User: Which surface of the target does this nanobody cover? The target is a DUF1266 domain-containing protein from Enterococcaceae.

Target sequence: MIEEILSFALLAELELLTKSTYLEKLDSYFITNSNNDLLLELEFMYENTNDAINKIFNSYFDNLDLQLFGKLLFQNIESIYLSNEFTINEFAQKMYLLWNLYIPYPINEKEPFWTLSYADDCLSYGDEKQTRFLYEKTFNYYH

Starting nanobody: QVQLQESGGGLVQAGGSLRLSCAASGNISSIIAIGWYRQAPGKEREFVAAIANNGVTAYADSVKGRFTISRDNAKNTVYLQMNSLKPEDTAVYYCASSRGIYWGQGTQVTVSS

In silico complex, binder last:
Amino acid sequence: MIEEILSFALLAELELLTKSTYLEKLDSYFITNSNNDLLLELEFMYENTNDAINKIFNSYFDNLDLQLFGKLLFQNIESIYLSNEFTINEFAQKMYLLWNLYIPYPINEKEPFWTLSYADDCLSYGDEKQTRFLYEKTFNYYH
Amino acid sequence: QVQLQESGGGLVQAGGSLRLSCAASGNISSIIAIGWYRQAPGKEREFVAAIANNGVTAYADSVKGRFTISRDNAKNTVYLQMNSLKPEDTAVYYCASSRGIYWGQGTQVTVSS
């Protein structure tokens, strides 16, 4: 539940999907889990996905299923990557923000999250092939 | 359609108490939670408190222990009891449904030092 809500909040914050898509997912969980005070608070944070992300990480930092979270997050990111909606530079900027800004230390230094930082470094040297290989390796981690 | 009507705002001295009411009417079965926001001049609107139809509550950290949200299902009314008021609680208070689909007109709360 919370891992999927967090994944969708991150994707909306990165503008990889719409905020309305995130809010629909949140509503579907809140309707069936209306006794959850965190979900109630998130329903009233609907304008600011960054606040929602921070609230979830602060509330669930030690209880978050990182394997499930990463799988749900990167399944959606892989689909977006394969659609070619974004240039490699646009996509890499979003992946760098995910790693650097939105996923907190020490989670962002764990396998495979740290690979996003290395992929961005490779692109800065002009090695797009290596960058794409590293993104695909990140997606394959959860297959 | 749902209508939300706030009442109970006013002027109060610091340390005092005030009770806001939010009366809901119309197709109220379509709303699962009602809450309060507030907005001070020159500041962004902020969440204060919410209550779900099943009685579960949530509070902003800045009001925990001082404010209590409750509901009277027979009257379709949500109450915000505000105790130990501070000048920084001065704002227009808005009643709203979850996701901000329905809004009241706002009621002014002024806390003098």
């Amino acid at each position: 539940m919370i891992e999927e809500i967090l994944s969708f909040a991150l994707l909306a914050e990165l503008e990889l999907l719409t905020k309305s898509t995130y809010l629909e997912k949140l509503d579907s969980y809140f309707i069936t889990n209306s006794n959850n005070d965190l979900l109630l608070e998130l329903e009233f944070m609907y304008e600011n996905t960054n606040d929602a992300i921070n609230k979830i990480f602060n509330s669930y930092f030690d209880n978050l299923d990182l394997q499930l979270f990463g799988k749900l997050l990167f399944q959606n990111i892989e689909s977006i990557y394969l659609s070619n909606e974004f240039t490699i530079n646009e996509f890499a900027q979003k992946m760098y923000l995910l790693w650097n800004l939105y996923i907190p230390y020490p989670i962002n230094e764990k396998e495979p999250f740290w690979t996003l930082s290395y992929a961005d470094d490779c692109l800065s040297y002009g090695d797009e092939k290596q960058t794409r290989f590293l993104y695909e390796k990140t997606f394959n981690y959860y297959h | 359609q749902v209508q939300l009507q706030e009442s109970g705002g006013g002027l109060v001295q610091a340390g005092g108490s005030l009770r806001l009411s939010c009366a809901a009417s119309g197709n109220i079965s379509s709303i699962i939670a009602i809450g309060w926001y507030r907005q001070a001049p020159g500041k962004e609107r902020e969440f204060v408190a919410a209550i779900a139809n099943n009685g579960v509550t949530a509070y902003a950290d800045s009001v925990k222990g001082r404010f209590t949200i409750s509901r009277d299902n027979a009257k379709n009314t949500v109450y915000l009891q505000m105790n130990s008021l501070k000048p920084e609680d001065t704002a227009v208070y808005y009643c709203a449904s979850s996701r901000g689909i329905y809004w009241g007109q706002g009621t002014q709360v002024t806390v003098s030092s």

Reply: It covers a mostly helical patch where the target's hydrophobic F30, L40 and F44 lie among the acidic D27, D37, E41 and E43, beside a polar loop at S34 to N36. Numbering is sequential along each chain, not an antibody scheme. Every structure and outcome here is computed rather than measured.

User: What does the first round, with I32T, A33Q and G35P in CDR1, do?

Reply: It is predicted to diminish binding sharply. Originally, I32 rests on the target's F30 and A33 on its F44, which G35 grazes. The variant cannot be placed reliably. Polar side chains may suit these rings poorly, but no single replacement can be blamed.

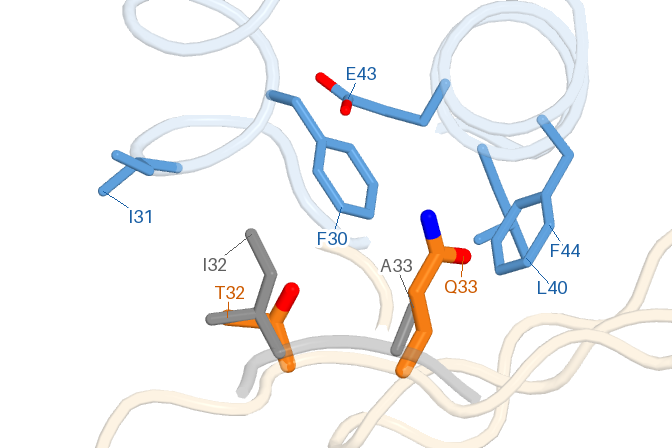
A33Q and I32T overlaid on the earlier pose, with old side chains gray, new ones orange and target residues, including F30 and F44, blue. The close-ups each come from a single predicted structure, whose polar contacts are dashed; a bond that most other predictions lack is treated as absent in the text.

User: What about S29D, I32L and S98V?

Reply: They are expected to hurt. S29 has no steady contact to lose, while I32 and S98 meet the target's F30 and F44, respectively. With no dependable model of the new complex, the cause stays open.

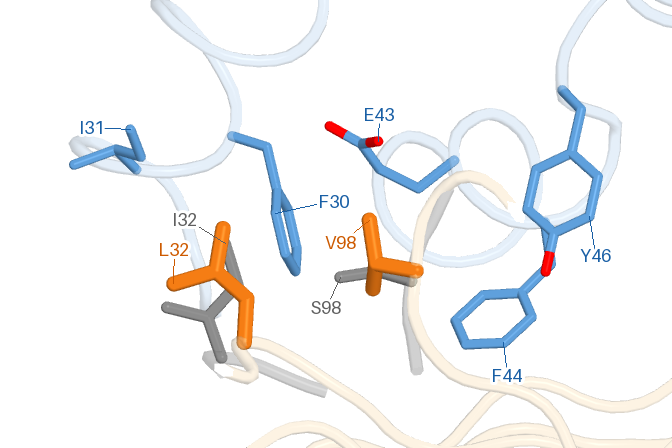
S98V and I32L near target F30, E43 and F44.

User: And S97G in CDR3?

Reply: It is predicted to destabilize the complex. Either residue only brushes the target's F44, but R45 loses its salt bridge to target E47, and A52 leaves target L40. Glycine may loosen the loop.

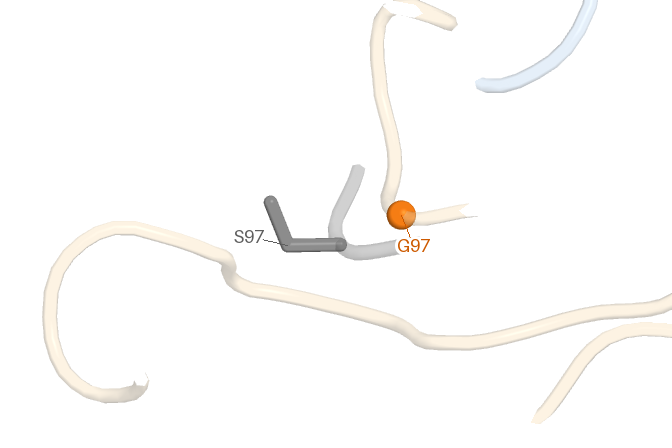
S97G, with no target residue near enough to draw.

User: How does A96V next door fare?

Reply: This variant is expected to be a weaker binder. Valine presses against the target's F44, which alanine hardly reaches, so added contact need not be favorable.

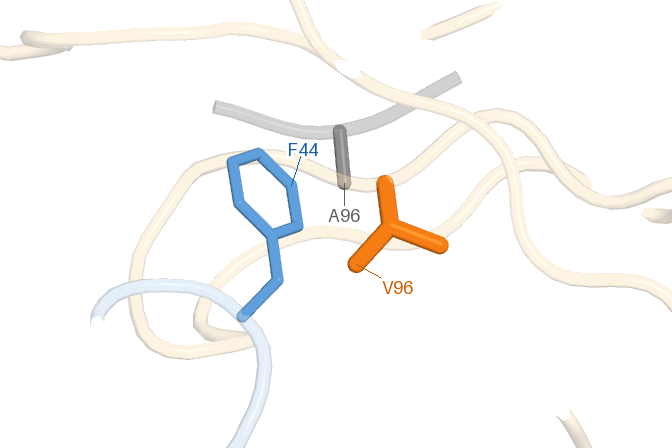
A96V beside target F44.

User: What happens with A58V in CDR2?

Reply: It is predicted to boost binding and becomes the current lead. Valine keeps alanine's contacts with the target's L40 and E41 and also reaches its D37, while S98 gains contact with target E43. The two extra methyl groups probably fill spare room along the helix.

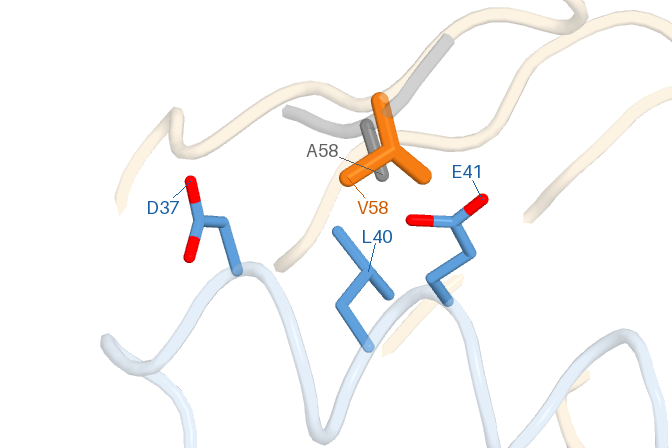
A58V beside target D37, L40 and E41.

User: And A96I on that lead?

Reply: A weaker binder is expected. Like valine, isoleucine turns a glancing contact with the target's F44 into a close one. Branched bulk here may disturb how that ring sits.

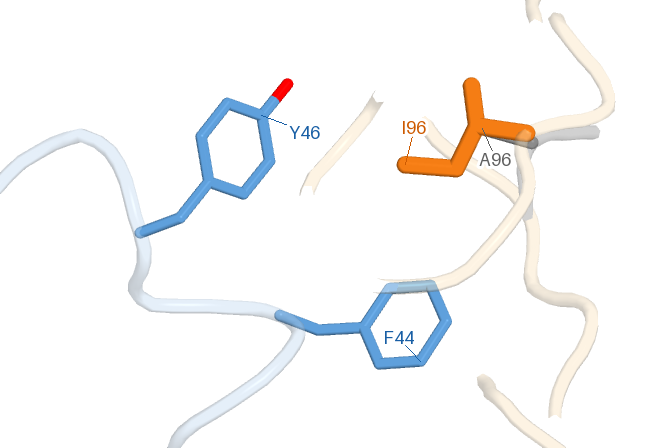
A96I beside target F44 and Y46.

User: What about A96E, S97G and R99Y together?

Reply: They are predicted to destabilize the complex severely. Tyrosine hydrogen-bonds to the target's D27 and E43, but arginine's salt bridge to D27 is gone. E96 gains a hydrogen bond to target Y46, G97 has no steady contact, and A50 and S98 lose packing. The new bonds apparently cannot offset those losses and a more negative loop facing an acidic surface.

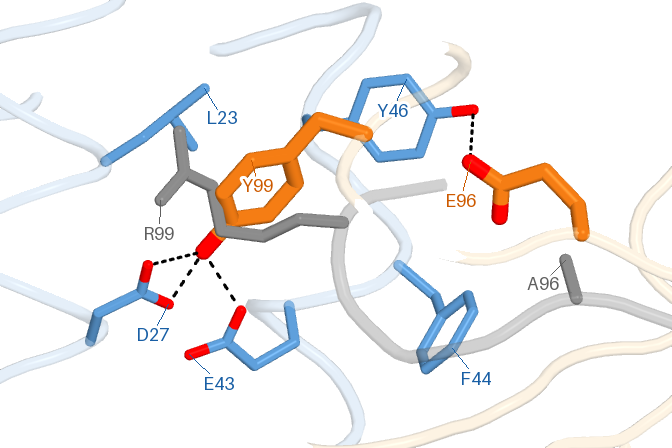
R99Y and A96E near target D27, E43 and Y46.

User: How does I34M in CDR1 do?

Reply: It is expected to hurt. Both side chains just skim the target's F44. Contacts appear with target Y46, while those with its L23, E41 and E47 are reduced or lost, suggesting an indirect shift in fit.

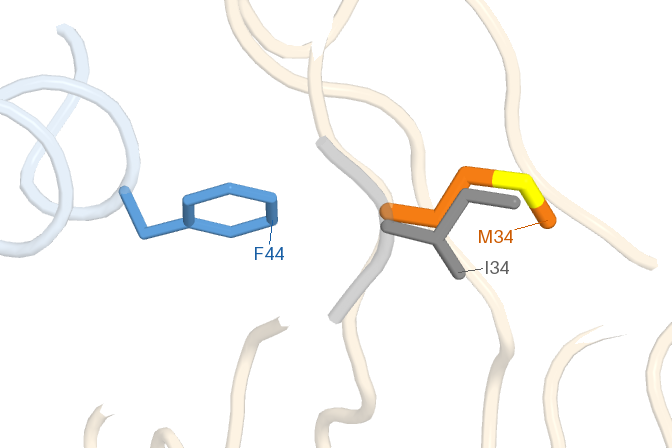
I34M beside target F44.

User: And R99E alone?

Reply: This is expected to be a much weaker binder. Arginine pairs with the target's D27, lies against its L23 and shares a backbone hydrogen bond with its E43. Glutamate gives these up and puts a negative charge near that aspartate, so repulsion likely contributes.

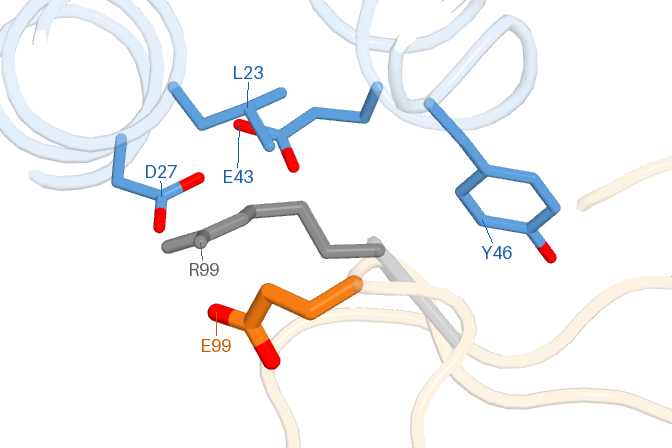
R99E near target L23, D27 and E43.

User: What does A33L do?

Reply: It is predicted to diminish binding greatly. Alanine nestles against the target's F30 and F44, and the leucine variant has no trustworthy placement. There is probably room only for a small side chain.

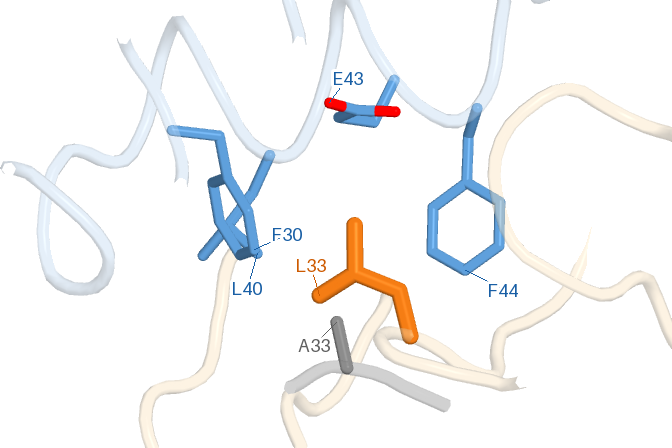
A33L near target F30, L40 and F44.

User: What about I51F, A52G and V56Y in CDR2?

Reply: This round is expected to hurt badly. In the current lead, A52 sits on the target's L40, I51 scarcely reaches it, and V56 lies against target N35 and D37. The variant's position is uncertain. Two new rings and a glycine could distort the loop, though their effects cannot be separated.

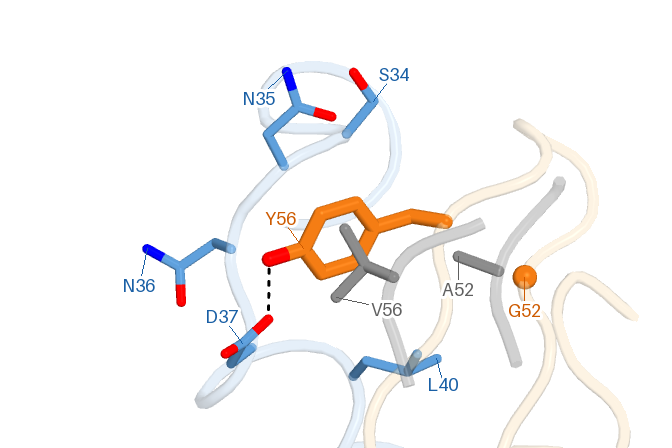
V56Y and A52G near target N35, D37 and L40.

User: And N54L in the same loop?

Reply: It is predicted to stabilize the complex and joins A58V in the current lead. Asparagine hydrogen-bonds to the target's S34 in the starting design, but only grazes S34 and N35 once A58V is present. Leucine settles against target N35, while N53 bonds to target S34 and R99 reaches target Y46. Trading an underused polar group for packing may explain the gain.

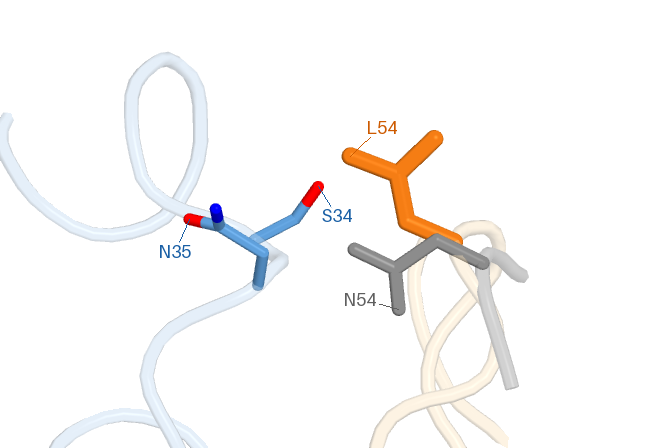
N54L beside target S34 and N35.

User: How do A52R, A96D and S98G fare?

Reply: A far weaker binder is expected. Beforehand, A52 touches the target's L40, S98 meets its E43 and F44, and A96 lies at the edge of that ring. No reliable arrangement emerges afterward. Crowding by arginine or burial of aspartate's charge are possible causes.

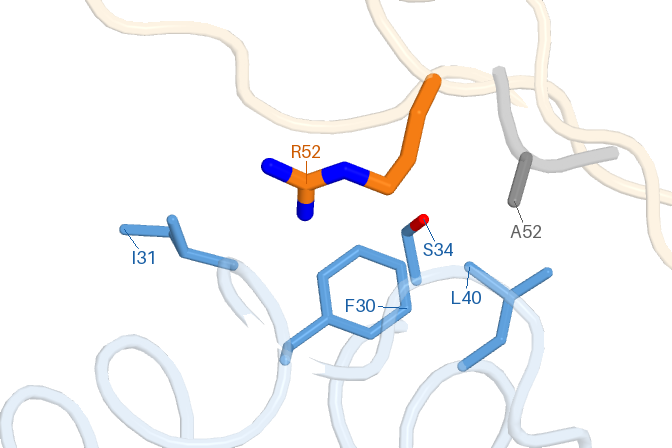
A52R near target F30, S34 and L40.

User: What about I34L, S97D and S98W?

Reply: Together they are expected to help, and all three enter the current lead. Tryptophan keeps serine's contacts with the target's E43 and F44 and extends across its D27, F30 and I31. Position 97, formerly just brushing target F44, makes a backbone hydrogen bond to target Y46, against which Y37 and W103 now rest. L34, like isoleucine, hardly touches the target. Losses include the R45 salt bridge and the N53 hydrogen bond. The broad indole ring is a plausible contributor, but no variant isolates it.

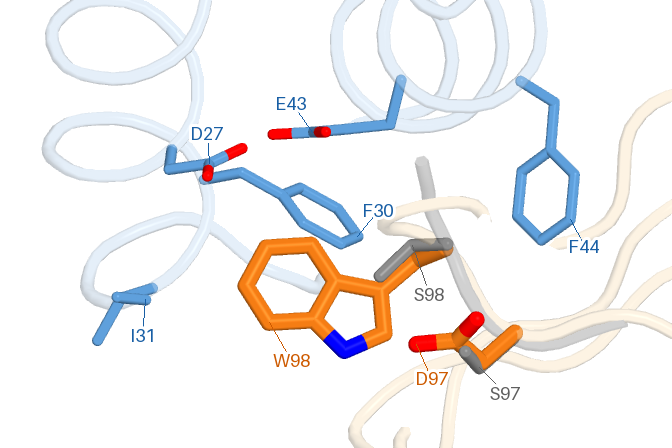
S98W and S97D near target D27, F30, I31, E43 and F44.

User: And R99K?

Reply: Predicted binding is essentially unchanged, so the current lead keeps arginine. Lysine preserves the salt bridge to the target's D27, suggesting that positive charge matters more here than exact shape.

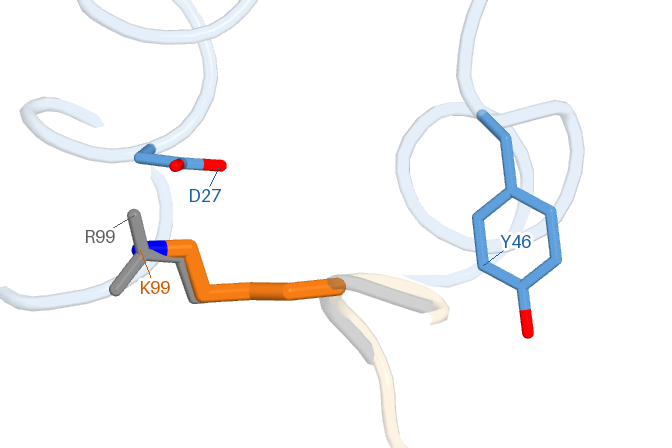
R99K beside target D27 and Y46.

User: What do G35L, D97Y and R99Q do?

Reply: They are predicted to destabilize the complex greatly. Glutamine lacks the charge that pairs with the target's D27, leucine adds bulk near its F44, and tyrosine replaces the residue bonded to its Y46. Any of these could matter, and the variant cannot be positioned with confidence.

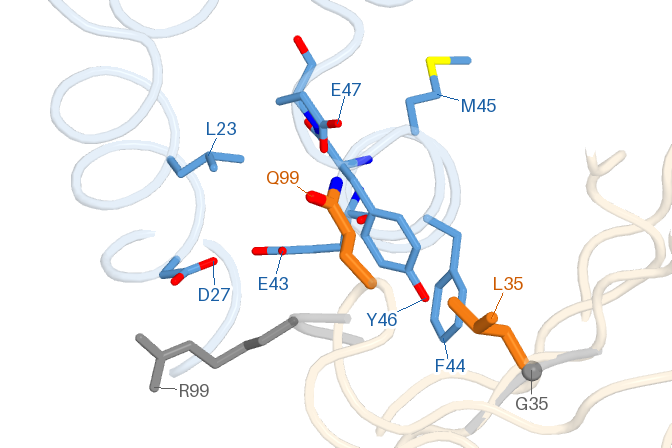
R99Q and G35L overlaid on the earlier pose, near target D27, F44 and Y46.

User: How does A52S do?

Reply: It is expected to make little difference and is not carried forward. Serine retains alanine's contact with the target's L40 and adds a hydrogen bond to the backbone of its S34. That bond may merely repay the cost of stripping water from the hydroxyl.

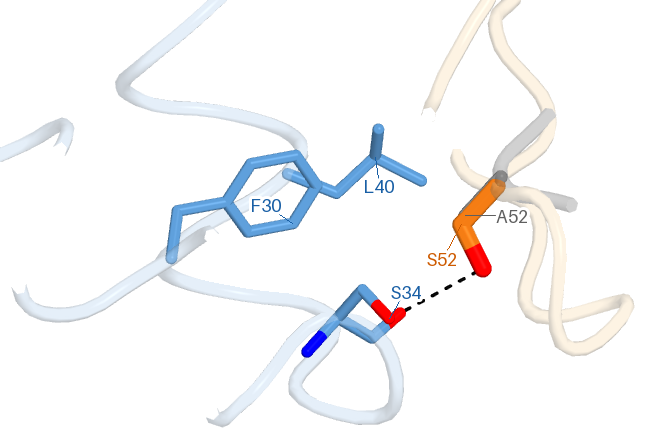
A52S near target F30, S34 and L40.

User: Which design is best overall?

Reply: The one carrying I34L, N54L, A58V, S97D and S98W, which is expected to be a much stronger binder than the start and has a confidently modelled interface.

Its sequence: QVQLQESGGGLVQAGGSLRLSCAASGNISSIIALGWYRQAPGKEREFVAAIANLGVTVYADSVKGRFTISRDNAKNTVYLQMNSLKPEDTAVYYCADWRGIYWGQGTQVTVSS

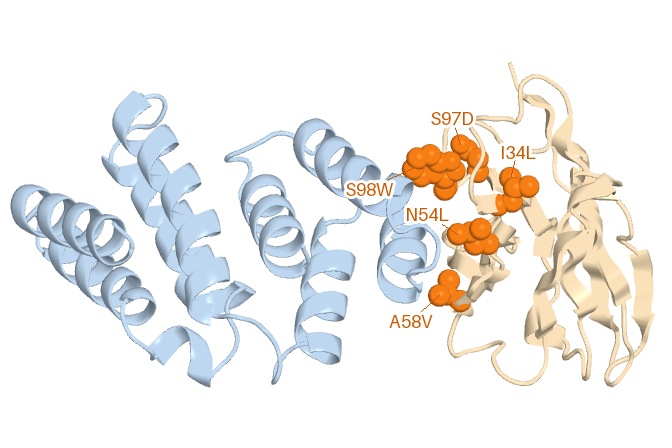
The final complex, with the target pale blue, the binder pale orange and changed side chains as orange spheres.

User: So what does this target want from a binder?

Reply: The predictions favor a close hydrophobic fit around the target's F30, L40 and F44, supplied by the binder's I32, aromatic Y37 and F47, and small A33, A50 and A52, with serine tolerated at 52. Along CDR2, they favor leucine at 54 and valine at 58, flanking V56. In CDR3, they favor arginine or lysine at 99 facing target D27, and tryptophan at 98, at least alongside L34 and D97.

They disfavor leucine at binder position 33, methionine at 34, branched bulk at 96, glycine at 97 and negative charge at 99. Keeping G35 also looks prudent, though its replacements appear only in combinations.